Design review of a nanobody against a SiaC family protein

The target was a bacterial protein containing a SiaC family regulatory phosphoprotein domain, and the sequence used may cover only one domain of it. The site lay on helices rich in aspartate and glutamate, interspersed with leucine, methionine and a few other residues.

Target sequence: MESLKIEGSHGAFFVPFVDFNANSGRCELSGESYLENTSEFYDKLLEWLETYMENIKKPIYFNIKLTYFNTSSSRAILDILNLLKSYEDDGGQIRVNWYYEEDDLDMEEEIEDYIFDTDLDINKKAF

Starting nanobody (VHH, 126 residues): AVQLQASGGGFVQPGGSLRLSCAASGFISDRTTMGWFRQAPGKEREFVSAIRWSDGSTYYADSVKGRFTISRDNSKNTVYLQMNSLRAEDTATYYCARSESKILRLFKHPSDIDVWGQGTQVTVSS

Computed backbone of the complex, before any changes:
């Protein structure tokens, strides 16, 4: 399978940067998420991850560094985390790091809510 | 609005077979996943099986893999669960479910289910 790379952008909408490496299992999702068609964007990421989980079956190292995301993006992010948890439950190996600004207490609280909702061991990384 | 009507439950001896059906009213899209959960008395509702409507890809809980087969009939908007080699542990109320996510692994999470059907009882006892 091929790696997935999407260049981020800022305009009327905010498209996150994506770099999912099929060879190493290292995955990055960063920037800001405010999209015209949220499901169209995030379905690509979810389908890539599902394909990797079915065909490659190697560790996934998932790194999130989103400084802003709207409500529709928040749901898609939950879907990604639940997908990662399902892989771990089936015996897959995952490591999730979520980078956030040290003084962004709202983001830290959001990450804690995701941990509670998914039962996923997310490593919070202040910067 | 989509409604789900499940049927085919019953009483069966260990080693026997049953076939559940779930008819969906309304439109089914390429994003739709359908499947089954079950709940035994005093236990949490647990995932059994799912099928992606668009291509028929399937996903099974480990406890039923090799014994249960999920299938669909596009012309009837119906999902079937063929249950073979039934065991006492399979005794539960079985619920048909629908999600508007085409990602099969997400179906395992009851919170991602958009529509629940009425339960149908399956009882496996000698």
């Amino acid at each position: 399978m091929e790696s997935l790379k999407i260049e981020g952008s800022h305009g009327a909408f905010f498209v996150p940067f994506v770099d999912f490496n099929a060879n190493s299992g290292r995955c990055e999702l960063s920037g800001e998420s405010y999209l015209e068609n949220t499901s169209e964007f995030y379905d690509k990421l979810l389908e890539w991850l599902e394909t990797y989980m079915e065909n490659i079956k190697k560790p996934i190292y998932f790194n999130i560094k989103l400084t802003y995301f709207n409500t529709s993006s928040s749901r898609a992010i939950l879907d990604i985390l639940n997908l990662l948890k399902s892989y771990e439950d089936d015996g897959g190996q995952i490591r999730v790091n979520w980078y956030y600004e040290e003084d962004d207490l709202d983001m830290e609280e959001e990450i804690e809510d995701y941990i509670f909702d998914t039962d996923l061991d997310i490593n919070k990384k202040a910067f | 609005a989509v409604q789900l009507q499940a049927s085919g439950g019953g009483f069966v001896q260990p080693g026997g077979s049953l076939r559940l059906s779930c008819a969906a009213s309304g439109f089914i899209s390429d994003r739709t996943t359908m499947g089954w959960f079950r709940q035994a008395p005093g236990k949490e509702r647990e995932f059994v099986s799912a099928i992606r409507w668009s291509d028929g890809s399937t996903y099974y809980a480990d406890s039923v893999k090799g014994r249960f087969t999920i299938s669909r009939d596009n012309s009837k908007n119906t999902v079937y669960l063929q249950m073979n080699s039934l065991r006492a542990e399979d005794t539960a109320t079985y619920y048909c479910a629908r999600s508007e996510s085409k990602i099969l692994r997400l179906f395992k999470h009851p919170s991602d289910i958009d529509v629940w059907g009425q339960g149908t009882q399956v009882t496996v006892s000698s």

All structures and outcomes were computed rather than measured, so every effect on binding is a prediction. Numbering runs sequentially along each chain and follows no antibody scheme. Each design was made from, and compared with, the best one so far, called the incumbent.

The first edit changed binder leucine 104 to isoleucine, in CDR3. The starting nanobody could not be placed reliably on the target, so none of its residues had assignable contacts. The edit was predicted to be roughly neutral for binding and was not kept. Placement remained uncertain with this closely related side chain.

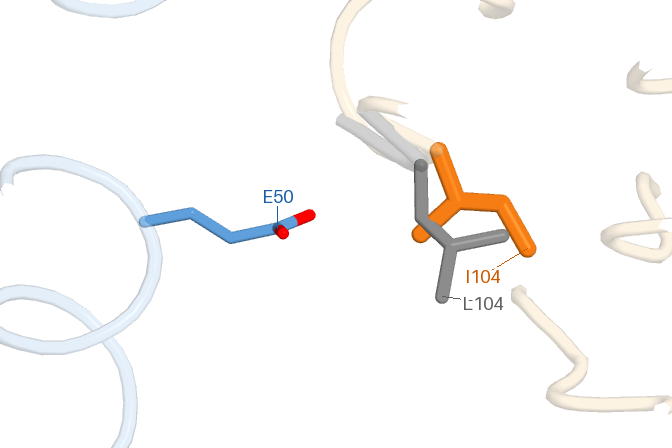
Leucine 104 to isoleucine is shown with target Glu50, with the old side chain in gray, the new one in orange and the target residue in blue. The close-ups each come from a single predicted structure, whose polar contacts are dashed; only those that persist from model to model count as bonds in the text.

Arginine 105 to glutamate reversed the charge of a CDR3 residue whose partners were unknown. The binder bearing it underperformed the incumbent in the predictions. It had no dependable pose from which to read a cause.

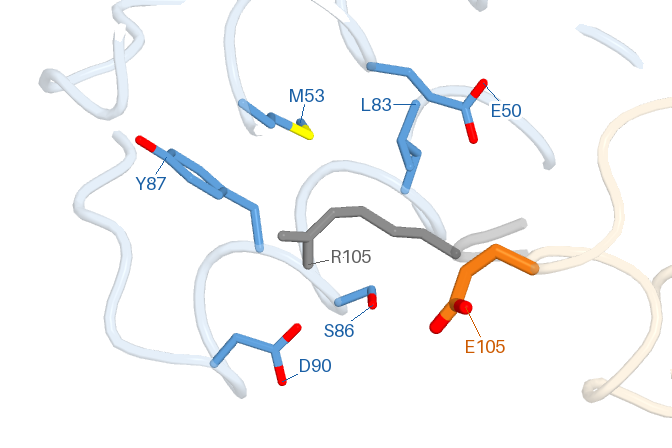
Arginine 105 to glutamate is shown with target Glu50, Met53, Leu83, Ser86, Tyr87 and Asp90.

Lysine 102 to arginine, also in CDR3, kept the positive charge but spread it over a broader group. With this edit introduced, predicted affinity fell. No trustworthy contacts emerged, though the result suggested that charge alone did not define this position.

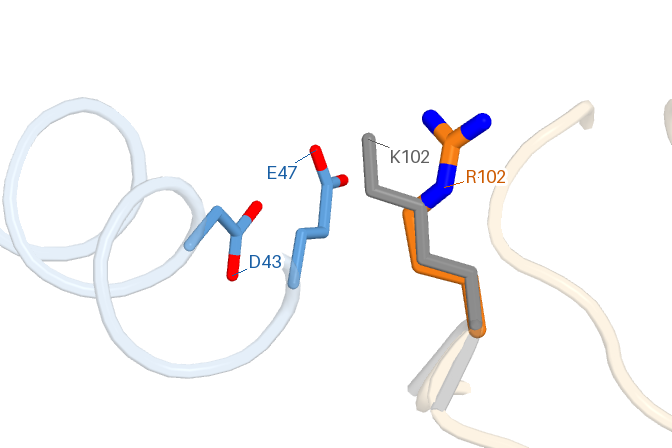
Lysine 102 to arginine is shown with target Asp43 and Glu47.

Leucine 106 to histidine put a polar ring in place of an aliphatic CDR3 side chain. This was a computed loss for binding. Reduced hydrophobicity may have been responsible, but the modelled complex was too uncertain to confirm it.

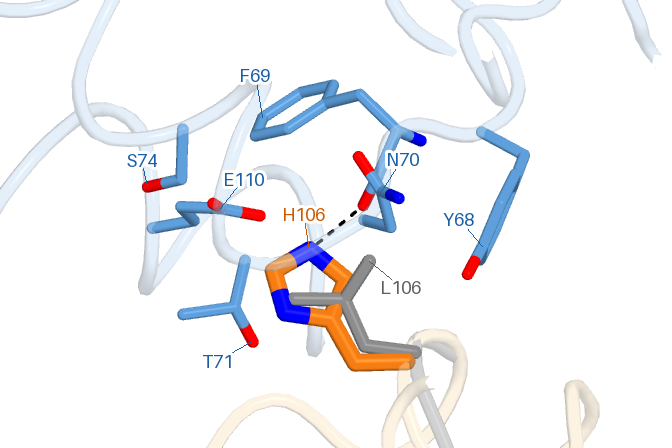
Leucine 106 to histidine is shown with target Tyr68, Phe69, Asn70, Thr71, Ser74 and Glu110, with the old binder laid onto the new pose.

Arginine 105 to lysine exchanged one long, basic side chain for another. This design was predicted to bind less well than the incumbent. Its position on the target was unresolved, leaving the difference unexplained.

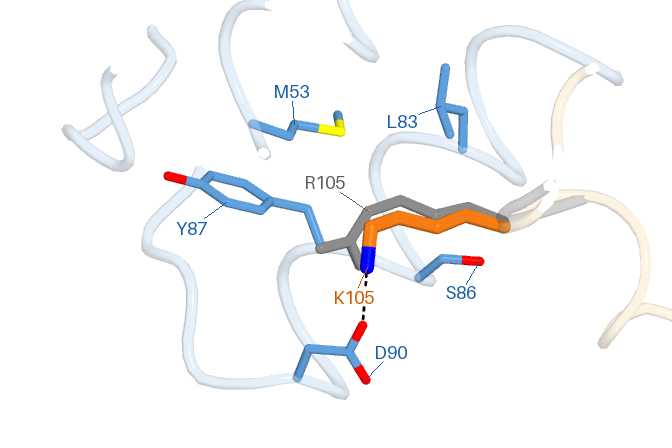
Arginine 105 to lysine is shown with target Met53, Leu83, Ser86, Tyr87 and Asp90.

Leucine 104 to valine shortened the side chain while keeping it hydrophobic. Modelled affinity fell. There were no reliable contacts to inspect, but since isoleucine had been tolerated, size seemed a likelier cause than branching near the backbone.

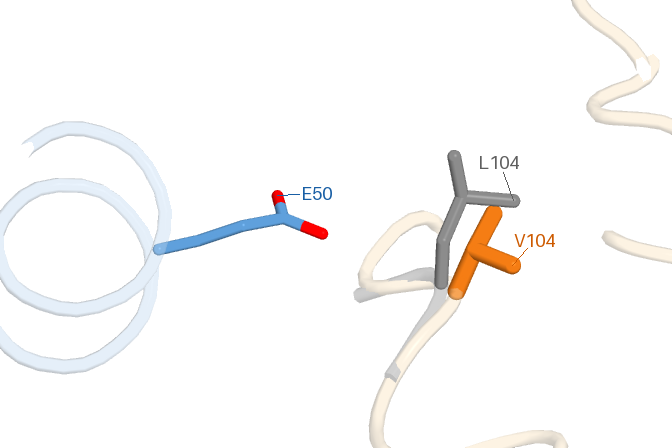
Leucine 104 to valine is shown with target Glu50.

Lysine 108 to aspartate replaced a long, positive CDR3 side chain with a short, negative one. The edit was a predicted loss for binding. Repulsion from the acidic target was plausible, although no credible pose supported that reading.

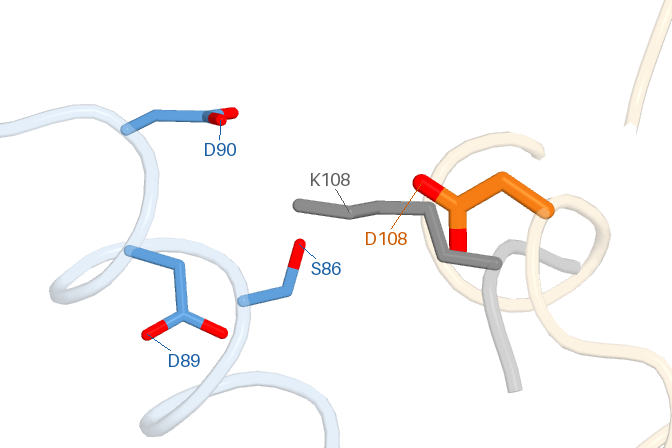
Lysine 108 to aspartate is shown with target Ser86, Asp89 and Asp90.

Arginine 52 to glutamate reversed a charge in CDR2. The resulting binder was computed to underperform the incumbent. Its contacts could not be assigned either, so a charge mismatch was again only an inference.

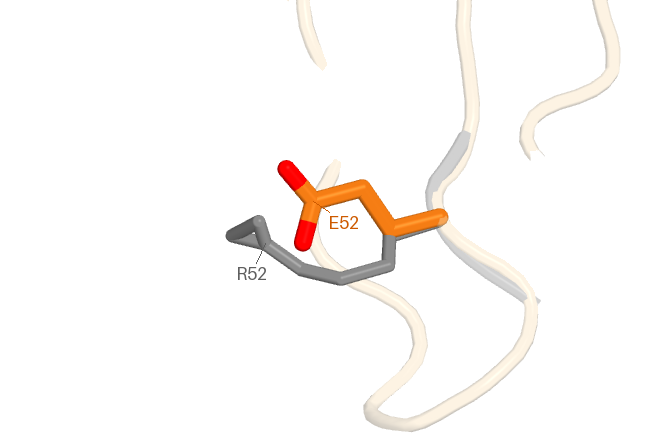
Arginine 52 to glutamate is shown with the old binder laid onto the new pose and no target residue close enough to draw.

Leucine 104 to asparagine substituted a polar amide of similar size. With it in place, expected affinity fell, and the starting design remained the incumbent. The pose was still doubtful, but the variants at this position together suggested a preference for a hydrophobic side chain larger than valine.

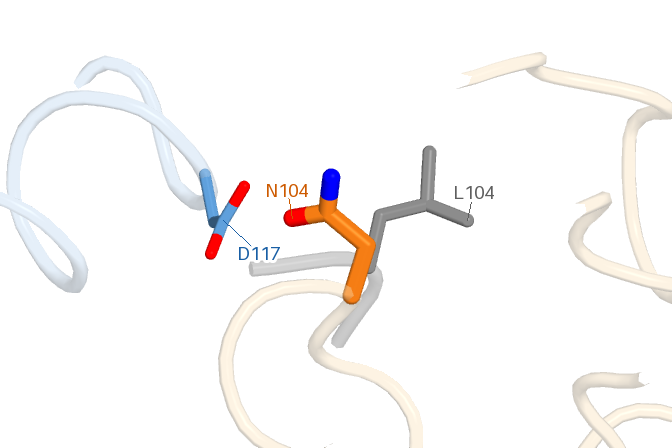
Leucine 104 to asparagine is shown with target Asp117, with the old binder laid onto the new pose.

Arginine 105 to leucine replaced a charged residue with no established contacts by a shorter, nonpolar one. This was a predicted gain for binding, and the design became the incumbent. The nanobody now took a well-defined position, with Leu105 resting against target Leu83 and its backbone hydrogen bonding to target Glu50 and Ser86. The side chain apparently faced a hydrophobic patch within the acidic surface, which would explain why leucine did better than arginine, lysine or glutamate.

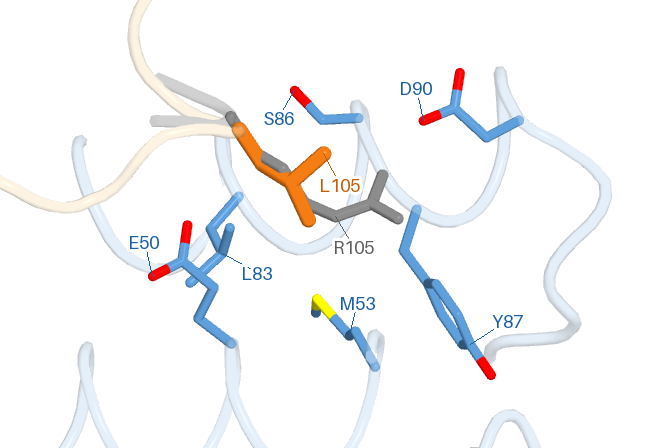
Arginine 105 to leucine is shown with target Glu50, Met53, Leu83, Ser86, Tyr87 and Asp90.

Isoleucine 103 to leucine was made with Leu105 in place. In the incumbent, this CDR3 isoleucine nestled against target Leu46, Glu47, Glu50 and Leu83. The edited binder underperformed by a wide margin in the predictions and could no longer be placed reliably. Because the two residues are isomers, the position probably depended on the particular shape of isoleucine.

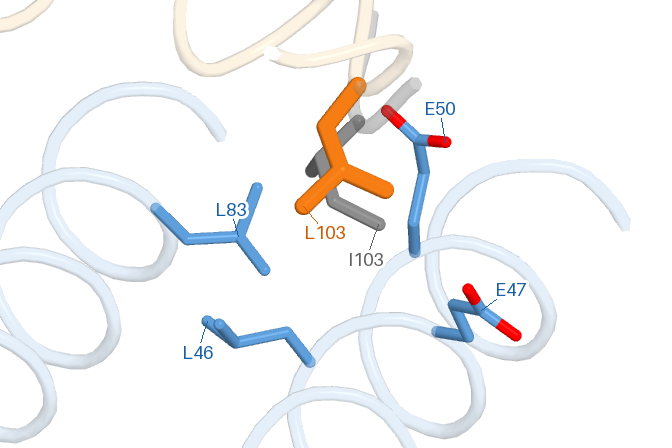
Isoleucine 103 to leucine is shown with target Leu46, Glu47, Glu50 and Leu83.

Isoleucine 103 to lysine put a positive charge where the isoleucine had touched those same target leucines and glutamates. Predicted affinity fell sharply, and the defined pose was lost. Any attraction to the glutamates seemed unable to repay the loss of a fitted hydrophobic contact.

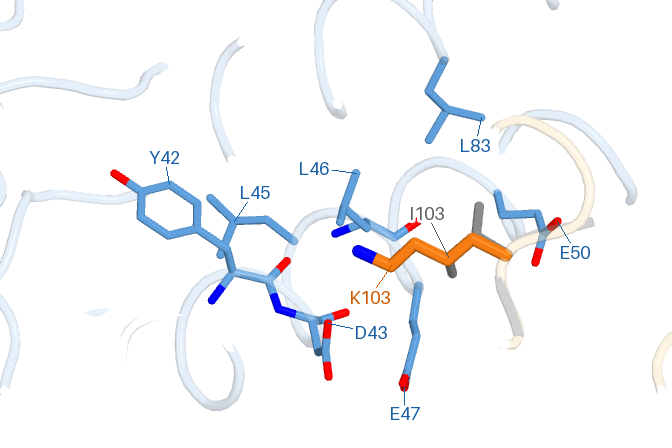
Isoleucine 103 to lysine is shown laid onto the earlier design's pose, with target residues including Asp43, Leu46, Glu47, Glu50 and Leu83.

Aspartate 112 to threonine altered a CDR3 residue that lay close to target Asp79. The edit was a large computed gain for binding and joined Leu105 in the new incumbent. Thr112 only grazed target Arg75, Asp79 and Asn82. With so little new contact, the benefit most likely came from removing the repulsion between two neighbouring carboxylates.

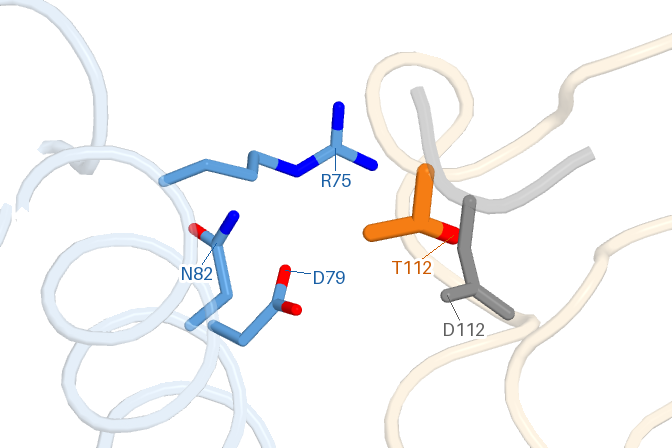
Aspartate 112 to threonine is shown with target Arg75, Asp79 and Asn82.

Isoleucine 103 to serine placed a small hydroxyl side chain where isoleucine still met target Leu46, Glu47, Glu50 and Leu83. This design was predicted to fall far short of the incumbent. Like the other replacements here, it had no dependable pose. Serine was presumably too small and polar to cover the target leucines.

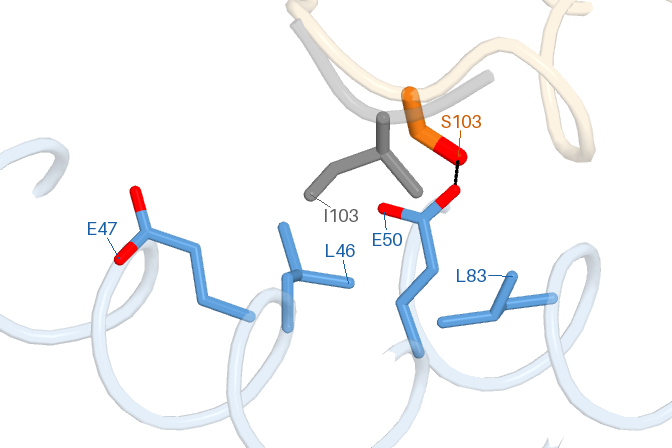
Isoleucine 103 to serine is shown with target Leu46, Glu47, Glu50 and Leu83.

Leucine 104 to asparagine was then tried in the incumbent carrying Leu105 and Thr112, where the Leu104 backbone hydrogen bonded to target Glu50. Modelled affinity dropped steeply. Asn104 kept that bond, so the contacts did not explain the result. The leucine side chain may have helped to hold the loop in shape.

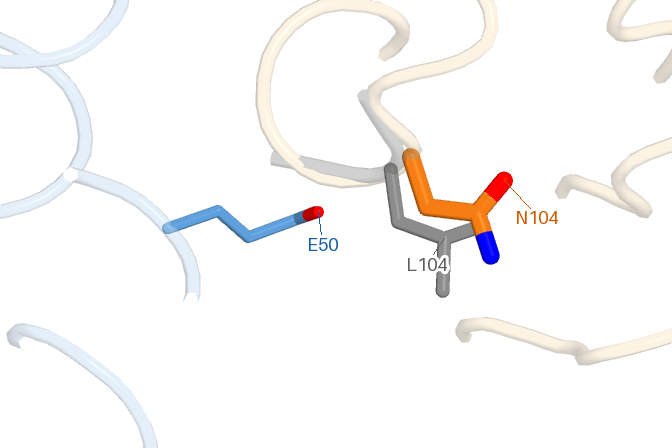
Leucine 104 to asparagine is shown with target Glu50.

Histidine 109 to arginine changed a CDR3 residue that lay against target Asn82 and Lys85 and hydrogen bonded to target Ser86 and the Asn82 backbone. The edit was about neutral for predicted binding and was not carried forward. Arg109 contacted target Asn82, Lys85 and Ser86, hydrogen bonded to Asn82 and the Thr118 backbone, and formed a salt bridge with Asp89. Elsewhere, binder Thr112 settled against target Asn82, and binder Asp114 gained a salt bridge to target Arg75. The costs of ordering and desolvating a flexible, charged side chain may have offset these additions.

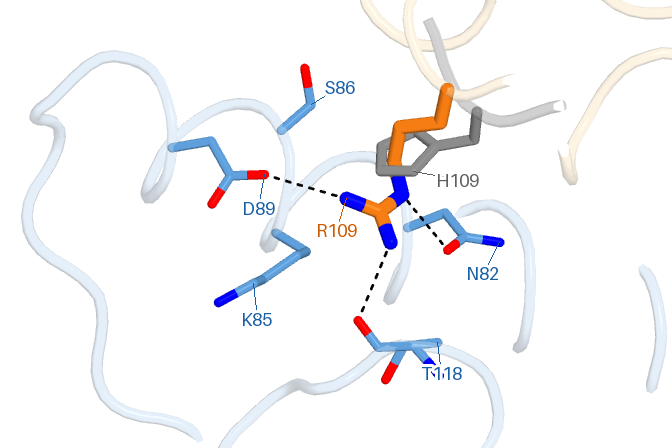
Histidine 109 to arginine is shown with target Asn82, Lys85, Ser86, Asp89 and Thr118.

Threonine 112 to valine swapped a hydroxyl for a methyl group on a residue in light contact with target Arg75, Asp79 and Asn82. The binder bearing it was predicted to outperform the incumbent and took its place. Val112 only brushed target Arg75 and Asp79, while binder Tyr59 gained packing against target Asp90 and binder His109 lost its packing against target Lys85. These shifts gave no clear explanation, though valine may have been easier to shield from water.

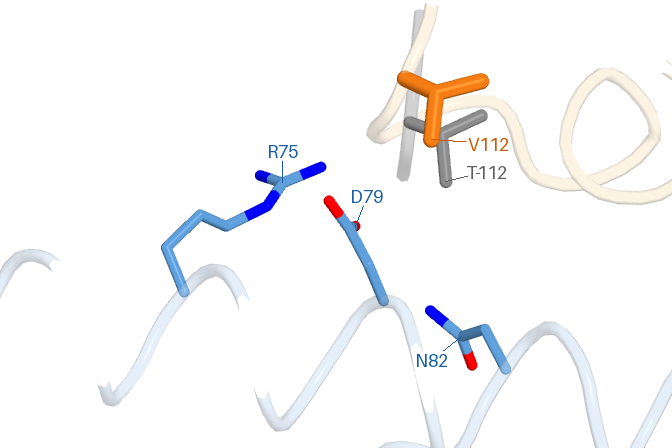
Threonine 112 to valine is shown with target Arg75, Asp79 and Asn82.

That design was the best overall. It carried arginine 105 to leucine and aspartate 112 to valine, the latter by way of threonine. It was predicted to bind far better than the start, and its interface was modelled with confidence.

Final sequence: AVQLQASGGGFVQPGGSLRLSCAASGFISDRTTMGWFRQAPGKEREFVSAIRWSDGSTYYADSVKGRFTISRDNSKNTVYLQMNSLRAEDTATYYCARSESKILLLFKHPSVIDVWGQGTQVTVSS

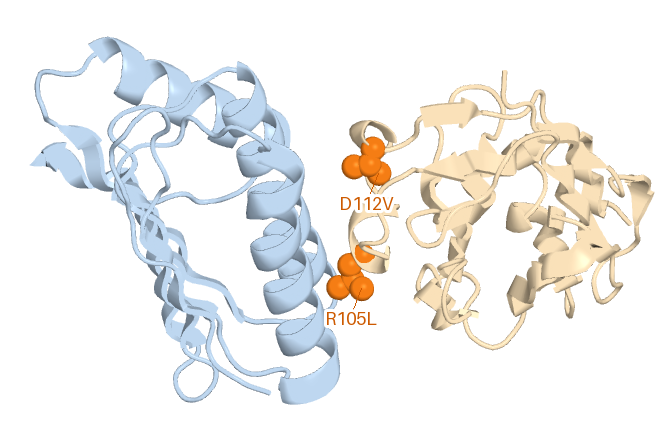
The final complex is shown with the target in pale blue, the binder in pale orange and the changed side chains, Leu105 and Val112, as orange spheres.

Taken together, the predictions favored a hydrophobic stretch of CDR3 gathered around target Leu83. Binder Ile103, Leu105 and Leu106 all touched that residue in the final model, with Ile103 also reaching target Leu46 and Leu105 reaching target Met53. Position 103 tolerated none of the replacements tried, and position 105 preferred leucine to each charged residue. Position 104 favored leucine or, in the starting design, isoleucine, although its only assigned contact was through the backbone. Hydrogen bonds from the loop's backbone to target Glu50, Ser86 and Arg75 accompanied this packing.

Around that core, the predictions favored polar and basic partners for the target's acids. In the final model, binder Arg31, Arg52, Lys102 and Lys108 formed salt bridges with target Asp43, Glu50, Glu47 and Asp89, respectively, and binder Tyr59 hydrogen bonded to target Asp90. Arg31 and Tyr59 were never varied, and the other three were edited only while the pose was uncertain. Position 109 accepted histidine or arginine, while position 112 did best with a small, uncharged side chain, valine ahead of threonine. The choices to avoid, on these predictions, were a negative charge at 52, 108 or 112, arginine at 102, polar side chains from 103 through 106, valine at 104, and even a conservative change of shape at 103.